Side-chain swaps in a nanobody designed against a DUF3168 domain-containing protein

The target is a DUF3168 domain-containing protein, or possibly one domain of it, and the binder is a nanobody of 120 residues. Every complex described here is a computed model, and every binding outcome is a prediction, not a measurement. Residues are numbered sequentially along each chain, without an antibody numbering scheme.

Target sequence: MYLPDQELFDYIYSASQEMGFDTYDHLPMQSENAEYPFVNIGDVQQLNIANKTAIGAELHITLNVWGDSESRFTVSKMSEKLAELANRVLITDHFRFVGRPSRTDKQILTDTSVPDTVLKHGIVALVFTLG

Starting nanobody: QVKLQQSGGGLVQPGGSLRLSCAASESVPYLIKEGWYRQAPGNQRELVATITSGGYTSYADSVKGRFTISRDNAKNTVYLQMNNLEPGDTAVYYCNLRYIDDSNNVYNYWGQGTQVTVSS

Here is the predicted structure of the unmutated complex.
């Protein structure tokens, strides 16, 4: 049994690395001395859509770009580059994922949750459907 | 095309110091990261140090406390100050520049390499 959510995750993870971004499948702890900027690939949510003749799926994935206080524009550009994945059809070993660019959501937030530290956080929410 | 010109390096005795320089031919629109890597014969290229546009630095464990990365923005130049050098630091050192432009193209450029040899 092949898992579309895992194959989408692996594709996106590899694509971020190939773009030249330091990419993590977890949010690094502060003790790990994460090298800003970096990308964290979130979990895939798969929403199965049943109808009377077929079962389809929507897959939602969130990509997180973290940068230091001076990196707002770089974080924004990296987020824009990652969002381009929604303009594509992604082919994996067993699945075909059709990007839904009109459903992409992008935000850039300032994060002050760590004392004496200001971070920039780009949030890119992508939607794909199984083709 | 941005070009990276390295200088510095050479032969030094254990315990000695060297300073490497890497000058970019022009400033870049959106800097992702600058850094230094090294490659000894028979090994893969390994990260030594990085610096962000905001001046945040990171170092490989093997060089912490001995190496310092810095940047002069007016000269588009990044430096690696290497103190207390050991024979294990012998390698070709490469600077690296990663950036993204206004059209969302990502670039990853390398300097030509500079030999550092630590030997008595």
């Amino acid at each position: 049994m092949y898992l579309p959510d895992q194959e989408l995750f692996d594709y996106i993870y590899s694509a971020s690395q190939e773009m030249g971004f330091d990419t993590y499948d977890h949010l690094p702890m502060q003790s790990e001395n994460a090298e800003y900027p970096f990308v964290n690939i979130g979990d895939v949510q798969q929403l199965n859509i049943a109808n009377k003749t077929a079962i389809g799926a929507e897959l939602h994935i969130t990509l997180n770009v973290w940068g230091d206080s001076e990196s707002r524009f770089t974080v924004s550009k990296m987020s824009e580059k990652l969002a381009e994945l929604a303009n594509r059809v992604l082919i994996t070993d067993h699945f075909r994922f059709v990007g839904r660019p009109s459903r992409t959501d992008k935000q850039i937030l300032t994060d002050t949750s760590v004392p004496d530290t200001v971070l920039k956080h780009g949030i890119v929410a992508l939607v794909f459907t199984l083709g | 095309q941005v070009k990276l010109q390295q200088s510095g390096g050479g032969l030094v005795q254990p315990g000695g110091s060297l300073r490497l320089s890497c000058a970019a031919s022009e400033s870049v629109p959106y800097l992702i990261k600058e850094g230094w890597y090294r490659q000894a014969p028979g090994n893969q290229r390994e990260l030594v140090a990085t610096i962000t546009s905001g001046g945040y630095t990171s170092y490989a464990d093997s060089v912490k406390g001995r190496f310092t990365i810095s940047r002069d923005n007016a000269k588009n130049t990044v430096y690696l100050q290497m103190n207390n050098l050991e024979p294990g630091d012998t390698a070709v050192y490469y600077c690296n520049l990663r950036y993204i432009d206004d059209s969302n193209n990502v670039y990853n450029y390398w300097g030509q390499g500079t030999q550092v040899t630590v030997s008595s």

The starting design meets the target with all three CDR loops. In CDR1, Y30 rests on the target's helical residues F73 and K77, the L31 backbone hydrogen-bonds to T74, I32 lies against F21 and P37, and K33 forms salt bridges with D22 and E35. In CDR2, T52 and Y56 sit on the target's Y36, while T52 hydrogen-bonds to D68 and S58 to E35.

In CDR3, R98 pairs with the target's D22 and the backbone of G20. The binder's I100, D102 and N104 gather around target K77, with N104 also reaching E80, K81 and E84, and its V106 rests on M19, F21 and K81. Each step below swaps binder residues in the template, meaning the best design so far, and is judged against it.

Step 1. What is modeled here is G54→R, and it appears to impair binding. In CDR2, glycine only grazes the target's D68 and E70, whereas arginine lies against E70 and hydrogen-bonds to S69. Meanwhile the binder's K33 loses its salt bridge to E35, and T52 its hydrogen bond to D68. A positive charge might seem suited to this acidic loop, but the long side chain probably unsettles its neighbors. The template stays.

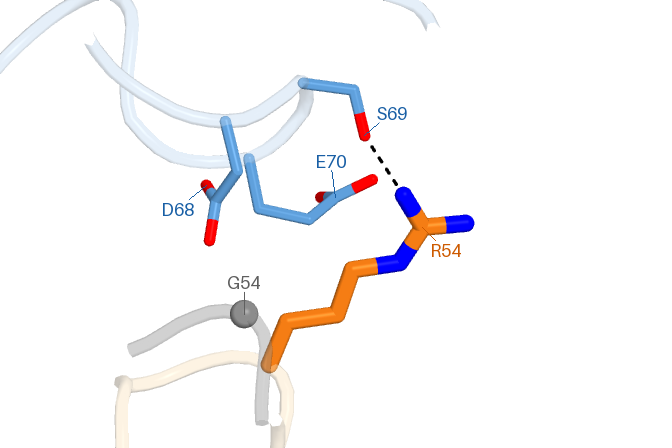
G54→R beside target D68, S69 and E70, with the old side chain gray, the new one orange and the target's residues blue. Dashes in these pictures mark polar contacts in a single prediction; the text goes by what most predictions agree on, which may be fewer bonds.

Step 2. What V106→Q does is sharply reduce predicted binding. Valine in CDR3 covers the target's M19, F21 and K81, a patch with a largely nonpolar surface. The glutamine variant yields no reliable bound arrangement, so its contacts cannot be read. A longer, polar side chain is plausibly a poor match for the patch, and valine is kept.

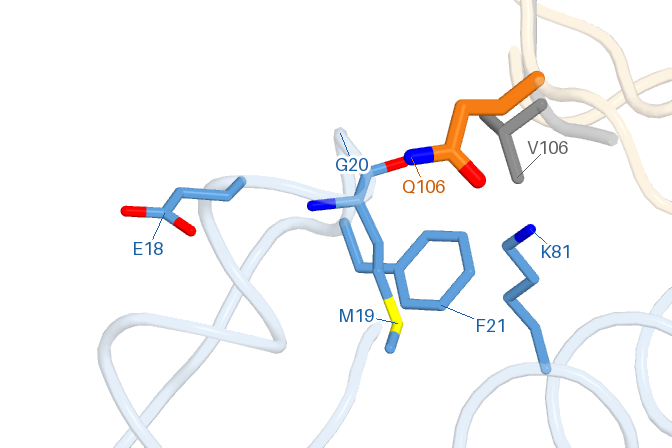
V106→Q with target M19, G20, F21 and K81.

Step 3. In the T52→A + Y56→I variant, predicted recognition of the target is improved over the template. In CDR2, alanine keeps threonine's contact with the target's Y36 but gives up the hydrogen bond to D68. Isoleucine also stays on Y36, and now meets D68 with both close packing and a backbone hydrogen bond. The binder's K33 gains a bond to the P37 backbone, while S58 and N104 lose theirs to E35 and E80. Smaller side chains may let CDR2 settle closer, though neither swap can be credited alone. Both enter the template.

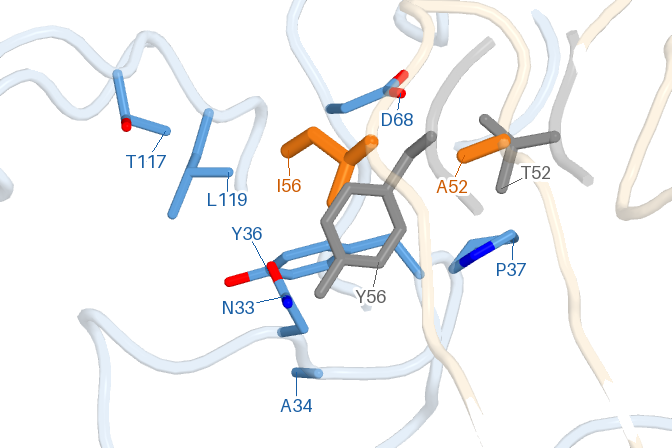
T52→A + Y56→I with target A34, Y36, P37 and D68.

Step 4. The pair T57→N + I100→V greatly weakens predicted affinity. Position 57 in CDR2 has no lasting contact with the target before or after, and valine at 100 in CDR3 still touches the target's K77. The binder's I56 slips off Y36, although T50 and S58 gain hydrogen bonds to E35, and N104 to E80. These changes do not explain so large a loss, nor show which swap causes it. Neither is kept.

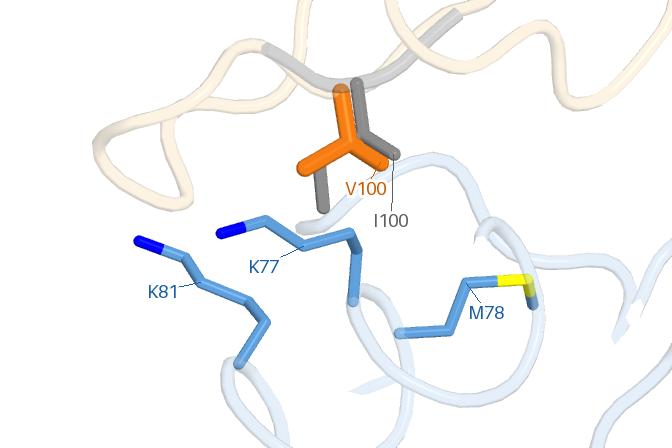
I100→V with target K77, M78 and K81.

Step 5. Modeled next is L31→I + I32→Y, which appears to impair binding. In CDR1, position 31 keeps its backbone hydrogen bond to the target's T74. Tyrosine at 32 retains isoleucine's contacts with F21 and P37, reaches M78, and hydrogen-bonds to D22 and the P37 backbone. However, the binder's R98 loses its bond to the G20 backbone. The ring may crowd this site despite its added contacts, but a cost from the swap at 31 cannot be excluded. The template stands.

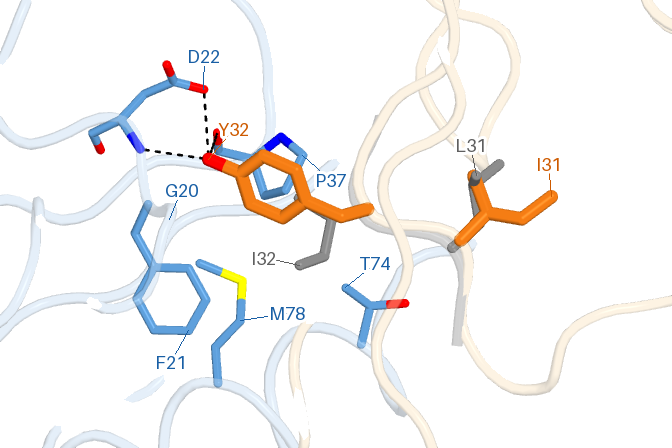
L31→I + I32→Y with target F21, D22, P37, T74 and M78.

Step 6. What G54→S does is leave predicted binding about as it was. In the present template, glycine hydrogen-bonds through its backbone to the target's D68. Serine also bonds to D68 and touches E70, while the binder's I56 loses its packing on Y36 and D68, and S58 and N104 regain their bonds to E35 and E80. Taken with step 1, this suggests room for a small residue but not a long one. Glycine stays.

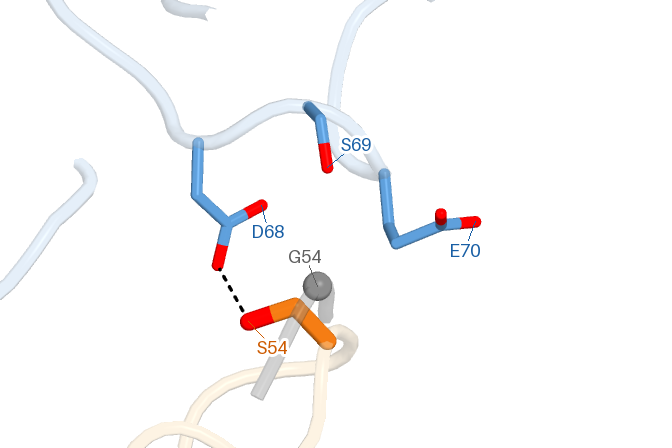
G54→S with target D68, S69 and E70.

Step 7. In the S103→R variant, predicted recognition is roughly equal to the template's. This CDR3 serine only brushes the target's K77, and arginine finds no stable partner. The side chain probably points into solvent, where extra length and charge matter little. The swap is not carried forward.

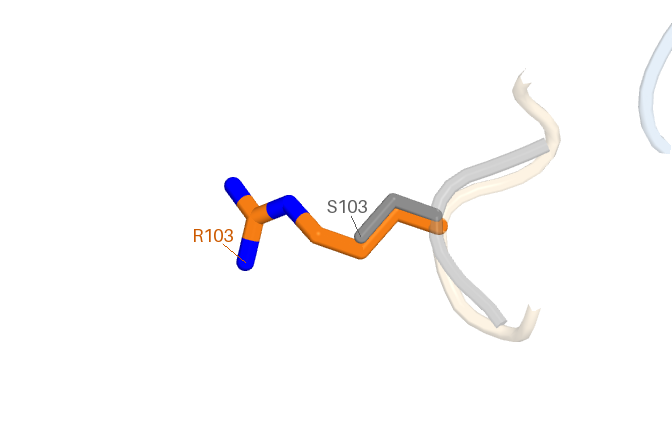
S103→R, with no target residue near enough to be drawn.

Step 8. The swap V106→S weakens predicted affinity by a wide margin. Valine lies on the target's M19 and F21, whereas serine hydrogen-bonds to the M19 backbone and touches K81. The binder's I100 picks up contacts with F21 and M78, but Y30 loses T74 and D102 loses its backbone bond to K77. As with glutamine, a polar group seems a poor substitute for nonpolar cover. Valine remains.

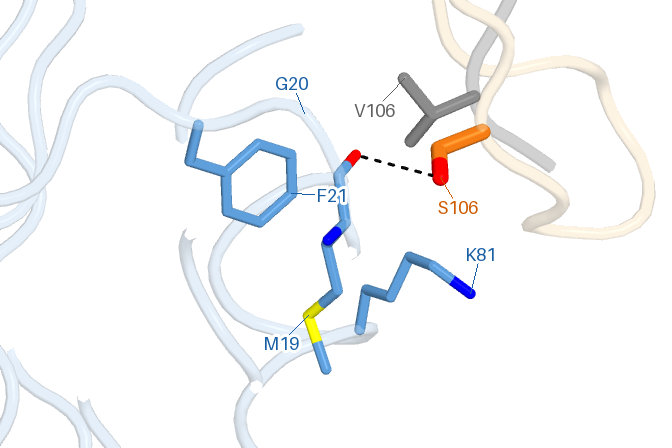
V106→S with target M19, G20, F21 and K81.

Step 9. The model here carries I56→S, and binding appears essentially unaffected. Serine gives up isoleucine's contact with the target's Y36, but keeps the packing and backbone bond at D68 and adds a further hydrogen bond there. The binder's Y30 loses contact with T74. Holding D68 may matter more at this CDR2 position than having a hydrophobic side chain. The template keeps isoleucine.

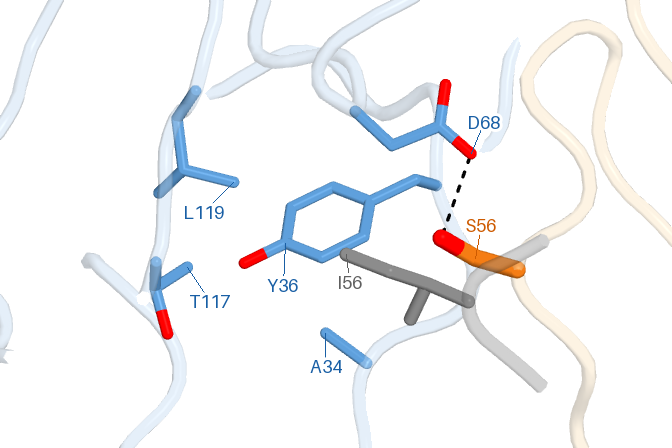
I56→S with target A34, Y36 and D68.

Step 10. What V106→Y does is cut predicted binding severely. Tyrosine still touches the target's M19, but lies on G20 in place of F21. The binder's I100 again picks up F21 and M78, and K33 loses its bond to the P37 backbone. With glutamine, serine and tyrosine all faring badly, the site appears to need a side chain that is both compact and nonpolar. Valine is retained.

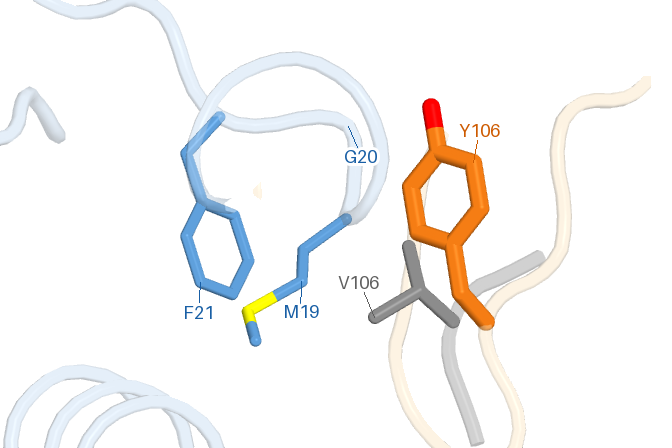
V106→Y with target M19, G20 and F21.

Step 11. In the I32→V + S103→R variant, predicted recognition is poorer than in the template. Valine, one carbon shorter than isoleucine, only skims the target's F21, P37 and their neighbors, although the binder's I100 gains contact with F21 and M78. Arginine at 103 again has no partner. Because S103→R alone made little difference in step 7, the loss most likely comes from underfilling the site at 32. Both swaps are dropped.

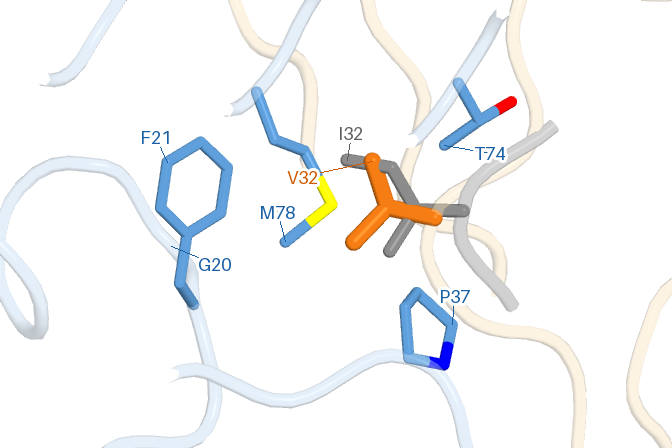
I32→V with target G20, F21, P37, T74 and M78.

Step 12. The swap K33→R leaves predicted affinity much as it is. Arginine reproduces what lysine does in CDR1: a salt bridge with the target's D22, packing on E35, and hydrogen bonds to the backbones of E35 and P37. One long, positive side chain evidently stands in for the other, and the template is unchanged.

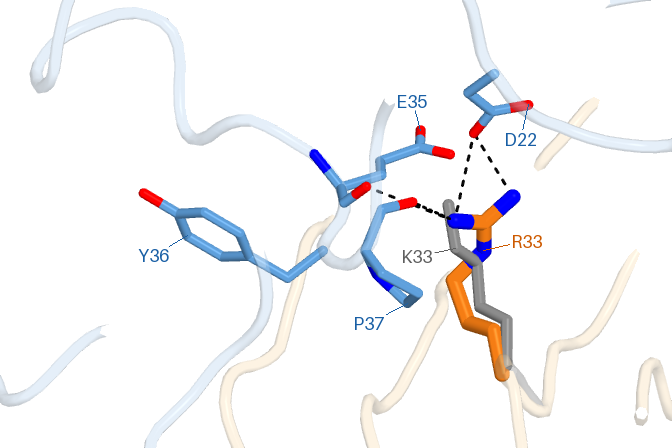
K33→R with target D22, E35, Y36 and P37.

Step 13. What is modeled in this case is G55→F + S103→W, and it appears to impair binding. Phenylalanine in CDR2 rests on the target's E70, but the backbone bonds from binder positions 54 and 55 to D68 disappear. The binder's Y30 and K33 also lose their contacts with T74 and P37, while T50 and S58 gain bonds to E35. Tryptophan at 103 makes no sustained contact. Distortion of the glycine-rich turn is a plausible cause, although neither swap is tested alone. Neither is adopted.

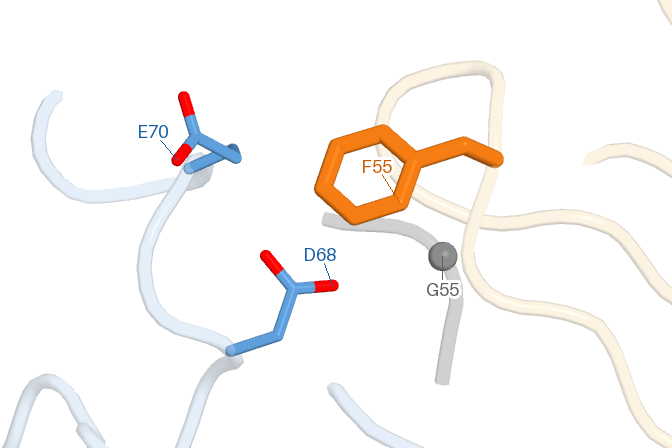
G55→F with target D68 and E70.

Step 14. What K33→N does is strongly boost predicted binding. Asparagine gives up lysine's salt bridge with the target's D22 and its contacts with E35 and P37, and instead hydrogen-bonds to the backbone of Y36. The binder's Y30 loses contact with T74. The contacts alone do not account for such a gain. Possibly a short, neutral amide is easier to bury than lysine or arginine, especially with the binder's R98 already placing a positive charge at D22. N33 joins the template.

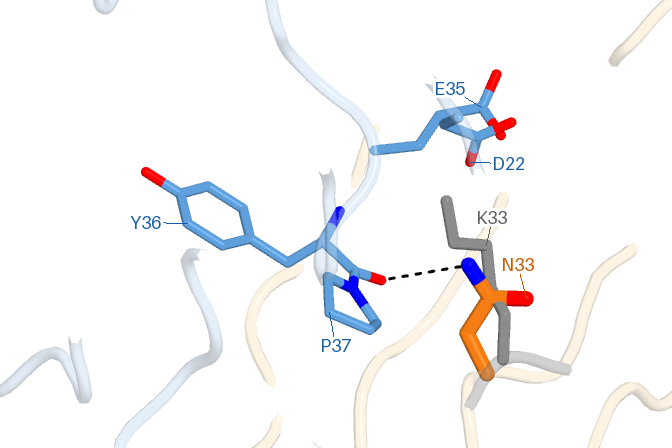
K33→N with target D22, E35, Y36 and P37.

Step 15. The swap N104→L improves predicted affinity. In CDR3, asparagine hydrogen-bonds to the side chains of the target's K77 and E84. Leucine instead lies across K77, E80, K81 and E84, keeping the backbone bond to K81. The binder's D102 trades its backbone bond to K77 for a salt bridge, I100 reaches K81, and Y30 regains T74. Lysine and glutamate have hydrocarbon stems beneath their charged tips, which probably give leucine a nonpolar bed on this helix. L104 is carried forward.

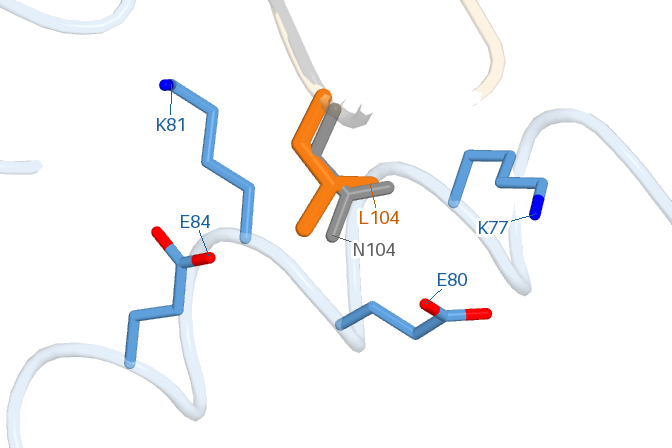
N104→L with target K77, E80, K81 and E84.

The best design overall carries K33→N + T52→A + Y56→I + N104→L. It is predicted to bind far better than the starting nanobody, and its interface is modeled with confidence.

Final nanobody: QVKLQQSGGGLVQPGGSLRLSCAASESVPYLINEGWYRQAPGNQRELVATIASGGITSYADSVKGRFTISRDNAKNTVYLQMNNLEPGDTAVYYCNLRYIDDSLNVYNYWGQGTQVTVSS

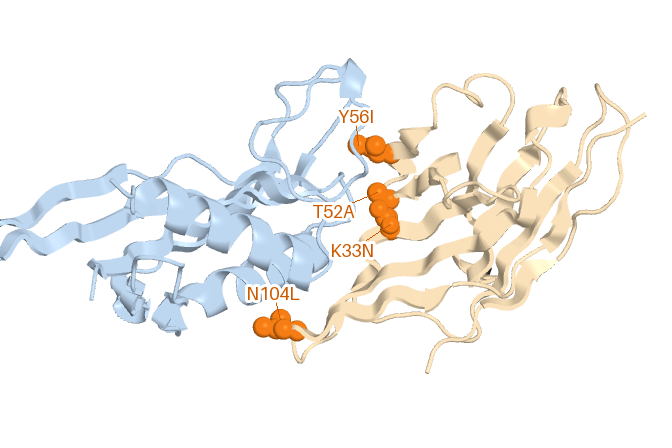
The whole final complex, with the target pale blue, the binder pale orange and the side chains that differ from the start as orange spheres.

Against this target, the predictions favor well-fitted nonpolar side chains at three binder positions: valine at 106 over the target's F21, isoleucine at 32 against P37, and leucine at 104 along the helix from K77 to E84. At 33, they prefer a short, neutral asparagine bonded to the Y36 backbone over a long positive residue. In CDR2, they favor alanine at 52 together with isoleucine at 56, where serine does about as well, and a small-residue turn at 54 and 55 whose backbone holds the target's D68.

The binder's Y30 and I100 on the helix, and its salt bridges from R98 to D22 and E35 and from D102 to K77, complete the main modeled contacts, though none is tested alone. Position 103 seems to contribute little. The predictions disfavor polar or bulky residues at 106, a shorter side chain at 32 and arginine at 54. Less certainly, because they come from paired swaps, they also argue against aromatic rings at 32 or 55 and against combining asparagine at 57 with valine at 100.